Scientist: The target is the Halobacterial output domain-containing protein from Halopelagius.
Target sequence: MNSPNENSNYRPSVAVVEHVAEHLDSDPLALKPLSNAIDPDVLDTFAETGSVAPDSELRFSYLGCDVVVFGDGRVQLSQADDAGDSSDRDE
Starting antibody Fv, VH and VL, each numbered sequentially: VH: EVQLVESGGGLVQPGGSLRLSCAASGYTISDNYMNWVRQAPGKGLEWVGDITPNTGRANYNQNFKDRFTISRDKSKNTAYLQMNSLRAEDTAVYYCARGGDSNSPYYALDYWGQGTLVTVSS VL: DIQMTQSPSSLSASVGDRVTITCRASESITRGKLKFLNWFQQKPGKAPKLLIYSASYLQSGVPSRFSGSGSGTDFTLTISSLQPEDFATYYCHQSLITPFAFGQGTKVEIK

Here is the predicted structure of the unmutated complex.
């Protein structure tokens, strides 16, 4: 069992917006609403202590990012874009 | 015009119970977080807890979790704070304050009621 | 829990003065570009009023003499030219991690 997430009071819905905004180098206050992709309350409820196992995953797409939210509230952006993106390096 | 009106405050004895109401108008209460904040006489502001949009899940400051319950009734567009096992230190003005909606959970408390006074005294 | 400490606890100033109030969080309340720091004004006998959200965004209807700045743990509210109606107590507030918390307040008195 994983250690308790010290961010258990940190809302995953807010964390998703922050991670995606940083990935897109965009203003989080100007992003299209998360609710267009997923109900933010569903995310926060999923990650609420005792709802699911800490390593359970909820996956969805938001603004071209593949998002993973874990049962303990961790948020990751997956690198599962279309065909390899090694061509994105600056030349 | 968003308005929030608290009611239900009054004098209560230690160990007693009291239910506060926060009637909202100008918006649908379940679209936003609703917060309860208290202020003891001459003191600062203390967050009591909130209730989420849509699902109505409550979150509490641990100092109150076992004694206070936050709920809402969407048909009356009203939020509630049920306070049990009241103590002298619970004497305060209690405010309700609107938080962000589902799209903007980082919004601060943009509208406040006038507050309702709870006095816990023998 | 995140503790919020304001400085000073009180101050006296004249109309027209520039006033600065600081707020320190016990840990960072910034996540990327999101800053979970808000400022409120409270006049005696009244409910608090939101002035600034996300550290630096001015709430609608708030005079432009109010401004906010900061990131991480250190934040500042500035009143560029104090007016008689600015006599009030000012609170900072963090909205990142529950329990959300307010600073102890800064009372601004007009000389």
């Amino acid at each position: 069992m994983n250690s308790p997430n010290e961010n258990s009071n940190y809302r995953p819905s807010v964390a998703v917006v922050e991670h995606v905004a940083e990935h897109l180098d965009s203003d989080p206050l100007a992003l299209k609403p998360l609710s267009n992709a997923i109900d933010p309350d569903v995310l926060d409820t999923f990650a609420e202590t005792g709802s699911v196992a800490p390593d359970s995953e909820l996956r969805f797409s938001y603004l071209g990012c593949d998002v993973v939210v874990f049962g303990d509230g961790r948020v990751q952006l997956s690198q599962a874009d279309d065909a390899g993106d090694s061509s994105d390096r600056d030349e | 015009e968003v308005q929030l009106v608290e009611s239900g405050g009054g004098l209560v004895q230690p160990g007693g119970s009291l239910r506060l109401s926060c009637a909202a108008s100008g918006y649908t209460i379940s679209d936003n977080y609703m917060n309860w904040v208290r202020q003891a006489p001459g003191k600062g502001l203390e967050w009591v807890g909130d209730i989420t949009p849509n699902t109505g899940r409550a979150n509490y400051n641990q100092n109150f979790k076992d004694r206070f319950t936050i709920s809402r009734d969407k048909s009356k567009n009203t939020a509630y704070l049920q306070m049990n096992s009241l103590r002298a230190e619970d004497t305060a003005v209690y405010y309700c304050a609107r938080g962000g909606d589902s799209n903007s959970p980082y919004y601060a408390l943009d509208y406040w009621g006038q507050g309702t006074l709870v006095t816990v005294s023998s | 829990d995140i503790q919020m400490t304001q400085s000073p606890s009180s101050l006296s100033a004249s109309v027209g003065d520039r006033v600065t109030i600081t707020c320190r969080a016990s840990e960072s309340i910034t996540r990327g570009k999101l800053k979970f720091l808000n400022w409120f004004q409270q006049k005696p006998g009244k409910a608090p009023k939101l002035l600034i959200y996300s550290a630096s965004y001015l709430q609608s209807g708030v005079p432009s003499r109010f401004s906010g700045s900061g990131s991480g743990t250190d934040f500042t509210l500035t009143i560029s030219s104090l007016q008689p109606e600015d006599f009030a107590t000012y609170y900072c507030h963090q909205s990142l991690i529950t329990p959300f918390a307010f600073g102890q307040g800064t009372k601004v008195e007009i000389k």
The structures and the binding outcomes here are all computed, not measured, so experiments could disagree with them. In the first trial the edit is P105V in VH. True or false: the variant is predicted to bind the target less tightly than the parent sequence does?

Colleague: In the parent sequence, VH P105 makes a backbone H-bond to the target's R11 and rests against its V14. False; predicted binding is roughly equal, so the parent sequence stays as it is. The new V105 sits against target V17 instead, and the bond to R11 is no longer seen. One modest nonpolar side chain replaces another on a nonpolar patch, which may be why little changes.

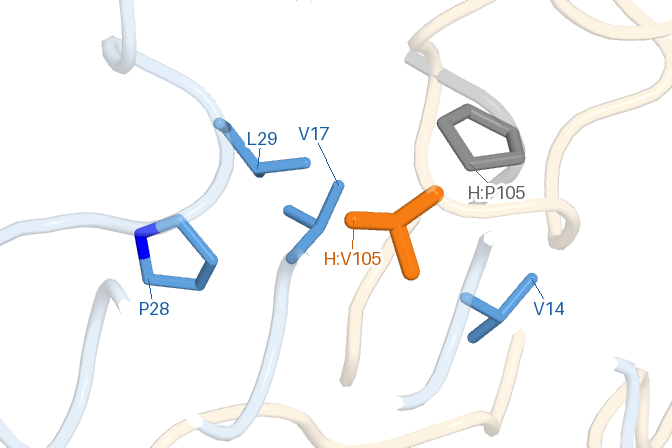
Close-up of VH P105V, with the old side chain in gray, the new one in orange and target residues V14, V17, P28 and L29 in blue, the old binder being laid onto the new pose. Each close-up shows one of several predicted models, with close polar atoms joined by dashes; the text follows the consensus of the predictions, so the two can differ.

Scientist: Next is a double edit in VL, F36V/L96F. F36 lies against the target's V14 and L96 against its Y10. How does the pair alter the way the binder is predicted to recognise the target?

Colleague: Predicted recognition worsens, by a large margin, and the parent sequence is kept. Neither new side chain is placed reliably, so there are no new contacts to interpret. Valine is smaller than phenylalanine and may fill less of the space beside V14, but the trial can't say which edit does the harm.

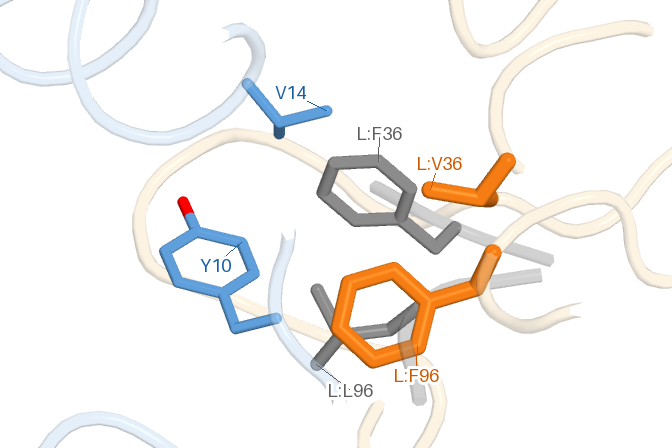
Close-up of VL F36V/L96F with target residues Y10 and V14.

Scientist: This trial joins one edit from each chain, VH Y106F and VL K33R. Is the combination likely to be harmful to binding?

Colleague: VH Y106 starts out against target L29. VL K33 has a salt bridge with target D25, an H-bond to the backbone of S26 and contact with P28. The prediction is no, likely beneficial: binding plainly improves, and the double variant becomes the new parent sequence. F106 now touches V14, V17 and L29 of the target. R33 keeps all of K33's interactions and lies closer along D25 and S26, while VL Y57 gains an H-bond to D27. Losing a hydroxyl may suit the nonpolar patch, and arginine keeps the positive charge facing D25. The credit can't be divided between them.

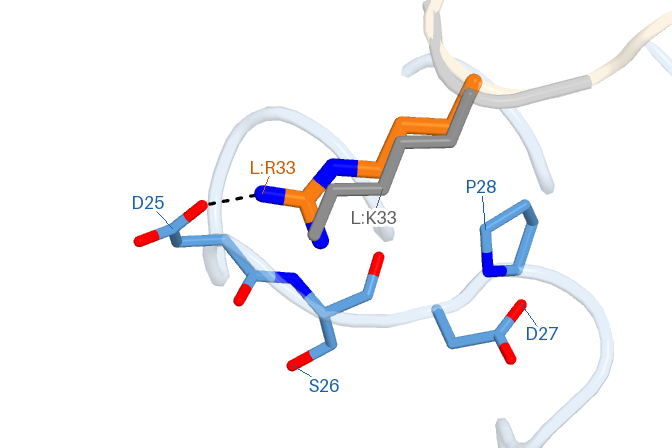
Close-up of VL K33R with target residues D25, S26, D27 and P28.

Scientist: Then a single edit in CDR-H2, VH T52G. T52 contacts the target's D41 and H-bonds to it. Does the variant retain less predicted affinity than the parent sequence?

Colleague: Yes, it's predicted to retain less, so the edit isn't carried forward. G52 has no lasting contact with the target, and the salt bridge between VH R57 and D41 disappears too. VH Y33 does settle against target R11, but that doesn't make up the difference. The likely reason is simple: glycine has no side chain with which to H-bond to D41.

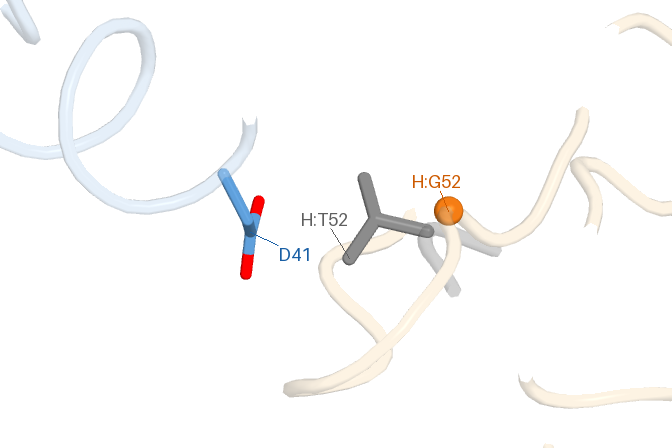
Close-up of VH T52G with target residue D41.

Scientist: P105V returns in VH, this time on the newer parent sequence and together with VL S95E. What's the verdict on P105V/S95E?

Colleague: P105 has its backbone H-bond to target R11, and VL S95 only grazes that same arginine. The verdict is favourable: predicted binding improves, and this pair joins the parent sequence. V105 keeps the backbone bond and adds contact with target L29. E95 makes no lasting contact. Elsewhere, VH Y33 reaches R11, the VH S104 backbone bonds to R11, and the VH N103 side chain bonds to the backbone of S35. Against that, T52 loses its H-bond to D41, S102 its contact with P40, and F106 its contact with V14. A negative charge in the neighbourhood of R11 could help, but that's tentative. P105V alone made no clear difference in the starting design, and S95E is never tested alone.

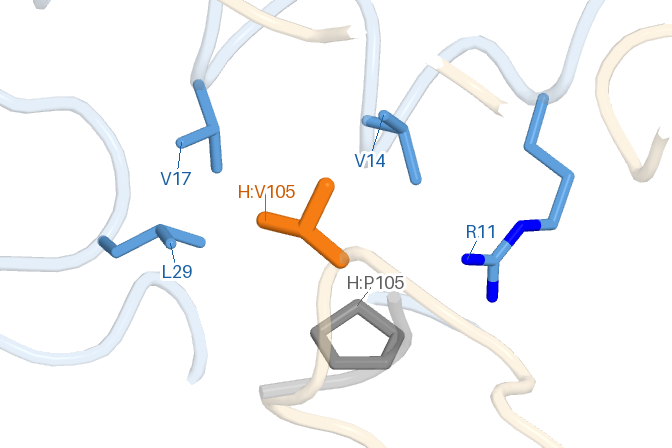
Close-up of VH P105V with target residues R11, V14, V17 and L29.

Scientist: Two VH edits come next, P53A/S102G. P53 lightly meets the target's D41, and S102 lightly meets P40. Is the double variant predicted to be a stronger or weaker binder than the parent sequence?

Colleague: Weaker, and by a large predicted margin, so the parent sequence is unchanged. A53 has no lasting contact. G102 actually gains backbone H-bonds to target S35, V105 reaches V14, and VL Y57 bonds to D27. The losses are Y33's contact and H-bond with R11, and N103's contact with P33. Those losses fit a weaker interface, though they don't clearly explain so big a drop, or which edit causes it.

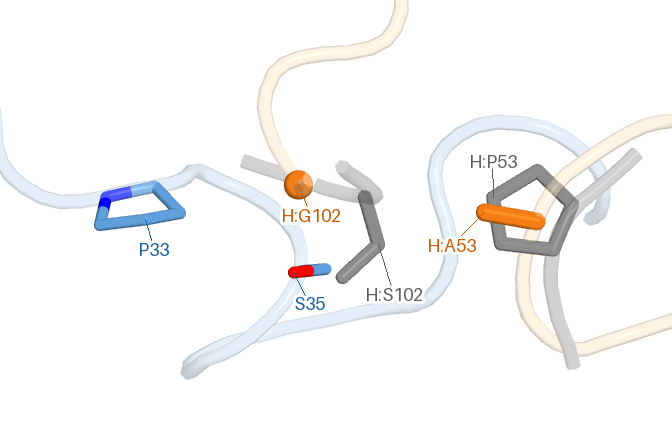
Close-up of VH P53A/S102G with target residues P33 and S35, the old binder being laid onto the new pose.

Scientist: Back to VL position 36, now with F36N alone. F36 touches both Y10 and V14 of the target. True or false: this variant is predicted to bind less tightly than the parent sequence?

Colleague: True, it's predicted to bind far less tightly, and F36 stays. The model doesn't place N36 with any confidence, so its new contacts are unknown. Asparagine is smaller and polar, and probably a poor substitute for an aromatic ring beside Y10 and V14. Here the loss belongs to this one edit.

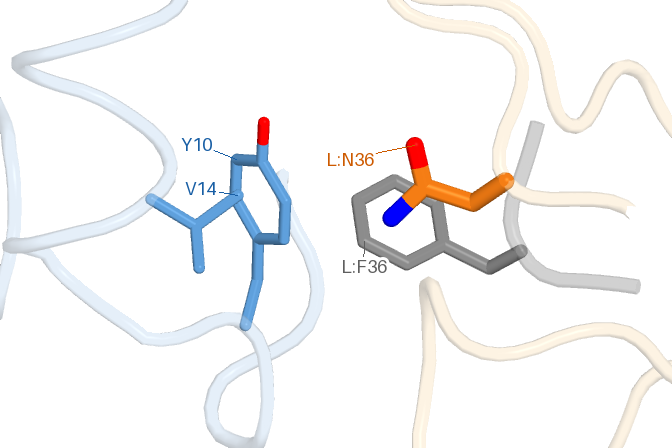
Close-up of VL F36N with target residues Y10 and V14.

Scientist: Consider VH Y107F with VL L96F. Y107 lies against target R11, and L96 against Y10. How do the two edits alter predicted recognition of the target?

Colleague: Predicted recognition worsens, and neither edit is kept. Both new phenylalanines hold the same neighbours as before, and VL R31 gains contact with target E18. The visible loss is indirect: VL F36 no longer touches Y10. That may contribute, but the contacts explain this result only in part, and the two edits can't be separated.

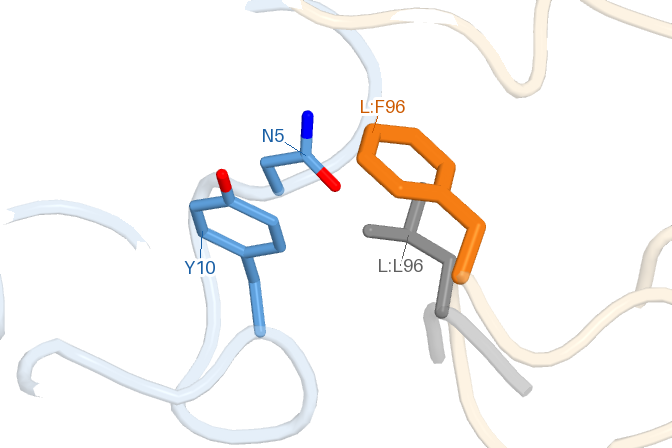
Close-up of VL L96F with target residues N5 and Y10.

Scientist: What about VH N103R with VL L96H? Is this pair likely to be harmful to binding?

Colleague: N103 touches target P33 and H-bonds to S35, both side chain and backbone, while L96 covers Y10. Yes, likely harmful, with a large predicted loss, so the parent sequence stands. R103 still touches P33 but has lost its bonds to S35, and H96 merely brushes N9. Y33 also lets go of R11, and R57 loses its close contact with E48. New contacts from V105 to V17 and from VL R31 to A15 don't compensate. Arginine is much larger than asparagine and may not fit the same spot, though L96H could share the blame.

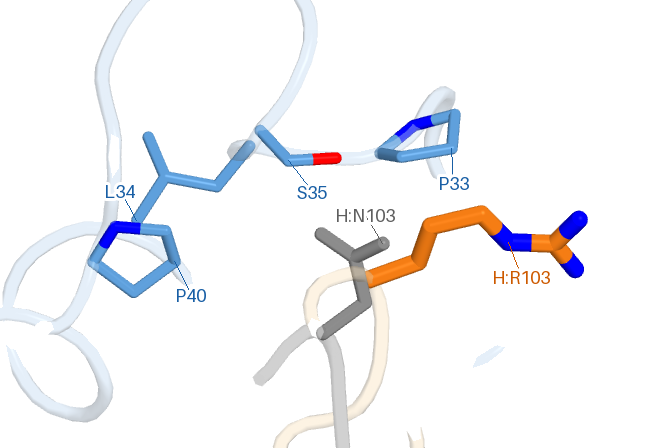
Close-up of VH N103R with target residues P33, L34, S35 and P40.

Scientist: Two arginines change in the next trial, VH R57I and VL R33Q. R57 has a salt bridge with target E48 and an H-bond to T45. R33 has a salt bridge with D25, bonds to the backbone of S26 and touches P28. Does the variant hold less predicted affinity than the parent sequence?

Colleague: Yes, much less by prediction, and both arginines remain. Neither replacement has a dependable position in the model. Each edit removes a positive charge that faces a target acid, which probably accounts for much of the loss. How much comes from each position is unresolved.

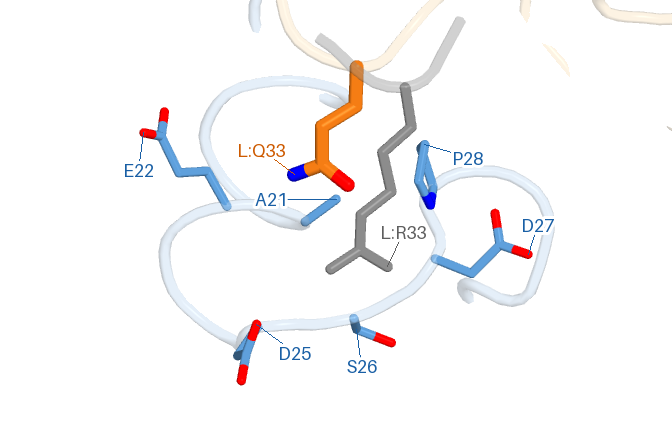
Close-up of VL R33Q with target residues A21, E22, D25, S26, D27 and P28.

Scientist: And the verdict on VH N103I with VL Y57M? N103 has its contact with target P33 and its bonds to S35, and Y57 lies against L29.

Colleague: Unfavourable, with far weaker predicted binding; the parent sequence is retained. The model is unsure where either new side chain goes. Isoleucine's side chain can't H-bond, so the link to S35 would be lost, which is a plausible part of the cause. Y57M may matter as well.

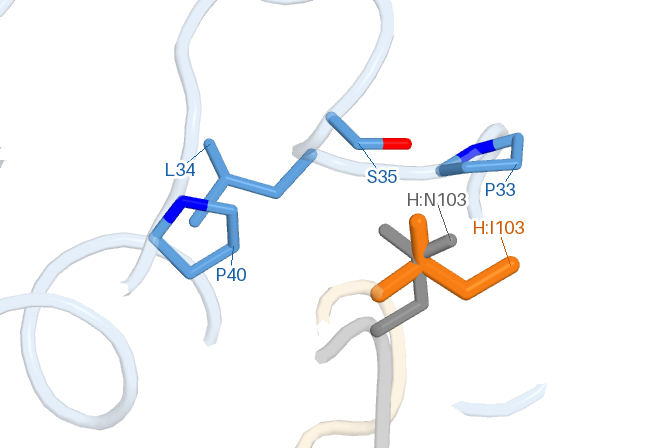
Close-up of VH N103I with target residues P33, L34, S35 and P40.

Scientist: Now VH Y33F/N54Y. Y33 touches target R11 and H-bonds to it, while N54 has only slight contact with D41. Is the variant predicted to be stronger or weaker than the parent sequence?

Colleague: Weaker, again by a large predicted margin, so neither edit enters the parent sequence. Both new residues are poorly defined in the model. Phenylalanine lacks the hydroxyl that tyrosine can use for an H-bond to R11, which may be part of the problem. The effect of N54Y can't be told apart from it.

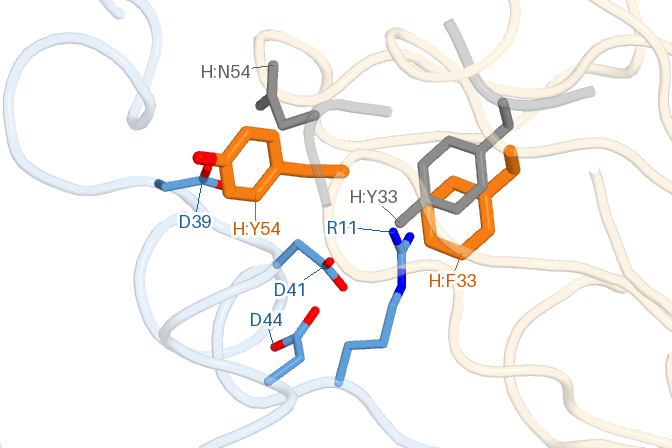
Close-up of VH Y33F/N54Y with target residues R11, D39, D41 and D44.

Scientist: The next pair is VH G56P/S104N. True or false: it's predicted to bind less tightly than the parent sequence?

Colleague: G56 has no lasting contact with the target, and S104 bonds to target R11 through its backbone. True, it's predicted to bind far less tightly, and the parent sequence carries on unchanged. Neither P56 nor N104 is placed reliably. Proline is more rigid than glycine and could disturb the loop, but the contacts neither show that nor separate the two edits.

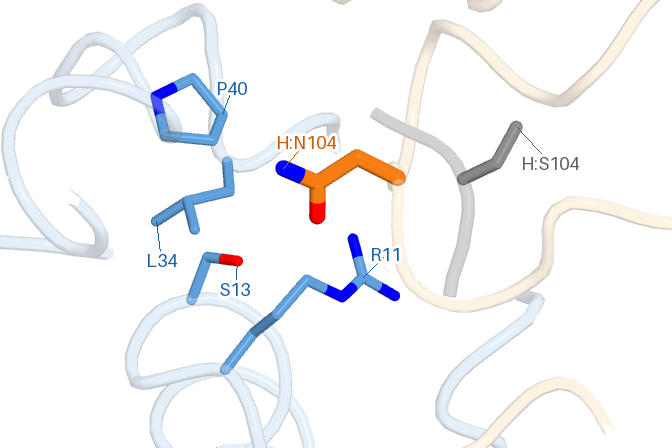
Close-up of VH S104N with target residues R11, S13, L34 and P40.

Scientist: VH position 54 comes up again, with N54S alone. N54 still only skims target D41. How does the edit alter predicted recognition?

Colleague: Predicted recognition improves, and N54S goes into the parent sequence. The S54 side chain H-bonds to target D39 and D41, and its backbone bonds to D41 as well. Nearby, T52 regains its H-bond to D41, and T55 touches V42 and bonds to T45. There are costs: N103's bond to the S35 backbone, S104's backbone bond to R11 and V105's contact with L29. A small hydroxyl side chain seems to suit this acidic stretch of the target.

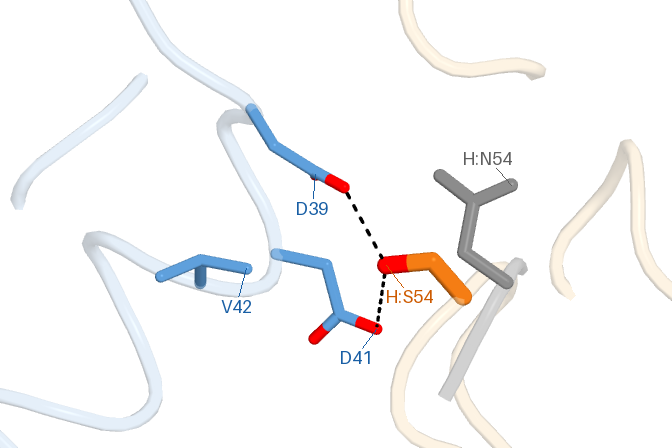
Close-up of VH N54S with target residues D39, D41 and V42.

Scientist: R57K in VH keeps the positive charge. R57 now has salt bridges with target D41 and E48, plus an H-bond to T45. Is the edit likely to be harmful to binding?

Colleague: Yes, likely harmful, and the predicted loss is large, so R57 stays. K57 keeps its contact and salt bridge with E48 but loses both D41 and T45. Charge alone doesn't seem to be enough; arginine has more H-bonding groups than lysine and can probably serve several partners at once.

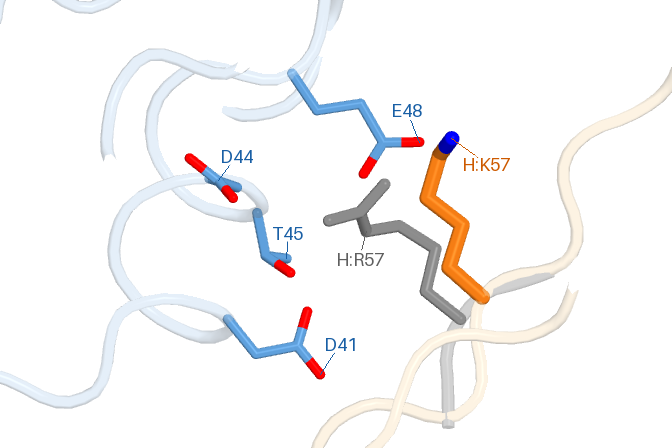
Close-up of VH R57K with target residues D41, D44, T45 and E48.

Scientist: Suppose R57K is combined with T52G, also in VH. T52 has its contact and H-bond with target D41, and R57 has the interactions just described. Does this variant retain less predicted affinity than the parent sequence?

Colleague: Yes, far less by prediction, and the parent sequence is kept. G52 barely meets D41, and K57 has only the salt bridge with E48. P53 and S54 move against D41, but S54 loses its H-bond there, T55 its bond to T45, and Y33 its bond to R11. Fewer polar links to the target fit the weaker prediction. R57K alone already gives a large loss, so T52G's share is unclear.

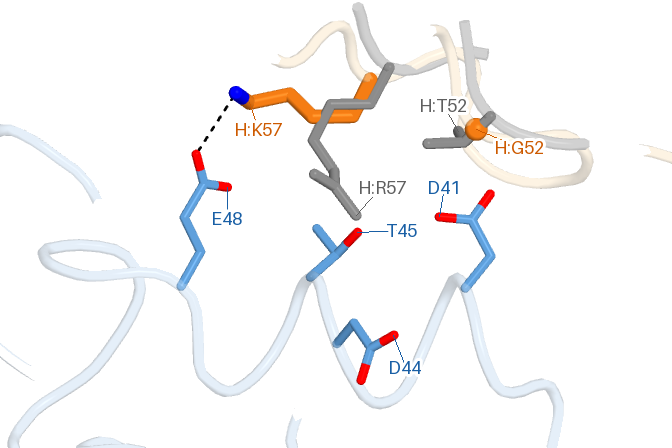
Close-up of VH T52G/R57K with target residues D41, D44, T45 and E48.

Scientist: What's the verdict on VH N103D? N103 touches target P33 and H-bonds to S35.

Colleague: Unfavourable, with far weaker predicted binding, so N103 remains. Yet D103 keeps P33, touches S35 and bonds to both its side chain and backbone. S104 bonds to R11 and VL F36 touches Y10, while T55 loses T45 and R57 loses its close contact with E48. The contacts alone don't explain so large a drop. A new negative charge facing an acid-rich target is one possible reason.

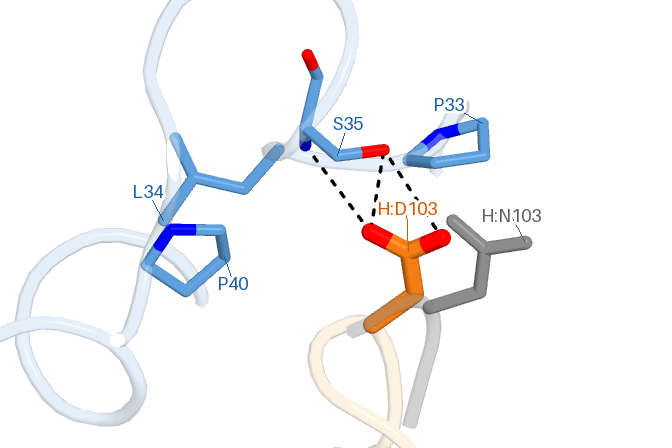
Close-up of VH N103D with target residues P33, L34, S35 and P40.

Scientist: Which design is the overall best, then?

Colleague: The parent sequence set by N54S. It carries N54S/P105V/Y106F in VH and K33R/S95E in VL, and it's predicted to bind far better than the starting design, with moderate confidence in the modelled interface.
Final VH and VL: VH: EVQLVESGGGLVQPGGSLRLSCAASGYTISDNYMNWVRQAPGKGLEWVGDITPSTGRANYNQNFKDRFTISRDKSKNTAYLQMNSLRAEDTAVYYCARGGDSNSVFYALDYWGQGTLVTVSS VL: DIQMTQSPSSLSASVGDRVTITCRASESITRGRLKFLNWFQQKPGKAPKLLIYSASYLQSGVPSRFSGSGSGTDFTLTISSLQPEDFATYYCHQELITPFAFGQGTKVEIK

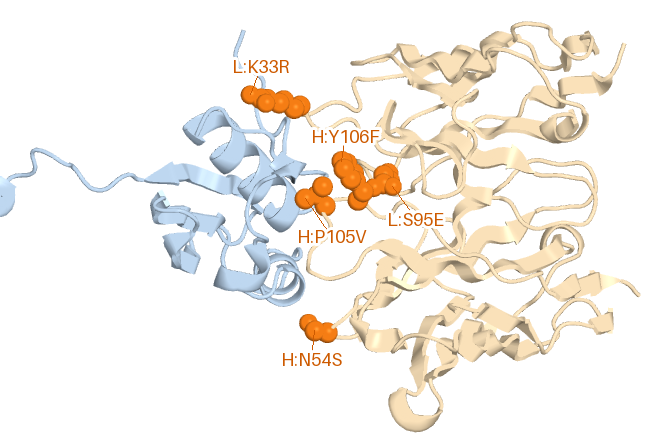
The whole final complex, with the target in pale blue, the binder in pale orange and the side chains that differ from the start as orange spheres.

Scientist: So what does this target want from a binder?

Colleague: The predictions favor matching its acids first. VH R57 serves D41, E48 and T45, and it should stay arginine, since even lysine costs a great deal. In VL, a positive residue at 33 suits D25. Arginine is in the best design, though it was only tested alongside other edits.

Around D41, small hydroxyl side chains do well: T52, S54 and T55 in VH all H-bond there. Glycine at 52 is predicted to weaken binding, and serine at 54 to beat asparagine. VH N103 is best left alone beside P33 and S35. Aspartate fails there by itself, and arginine and isoleucine fail in pairs.

The other half of the interface is nonpolar and aromatic. VL F36 covers V14 and should keep its ring; asparagine is clearly poor, and valine fails in a pair. VH F106 and VL Y57 lie against L29, and VL L96 against Y10. Keeping L96 is the cautious choice, because every pair that replaces it is predicted to lose. VH V105 is well tolerated, but its own benefit is unproven.

VH Y33 and Y107 both meet R11, and the pairs that turn either into phenylalanine lose. The predictions also advise against P53A/S102G and G56P/S104N, without showing which member of each pair is at fault.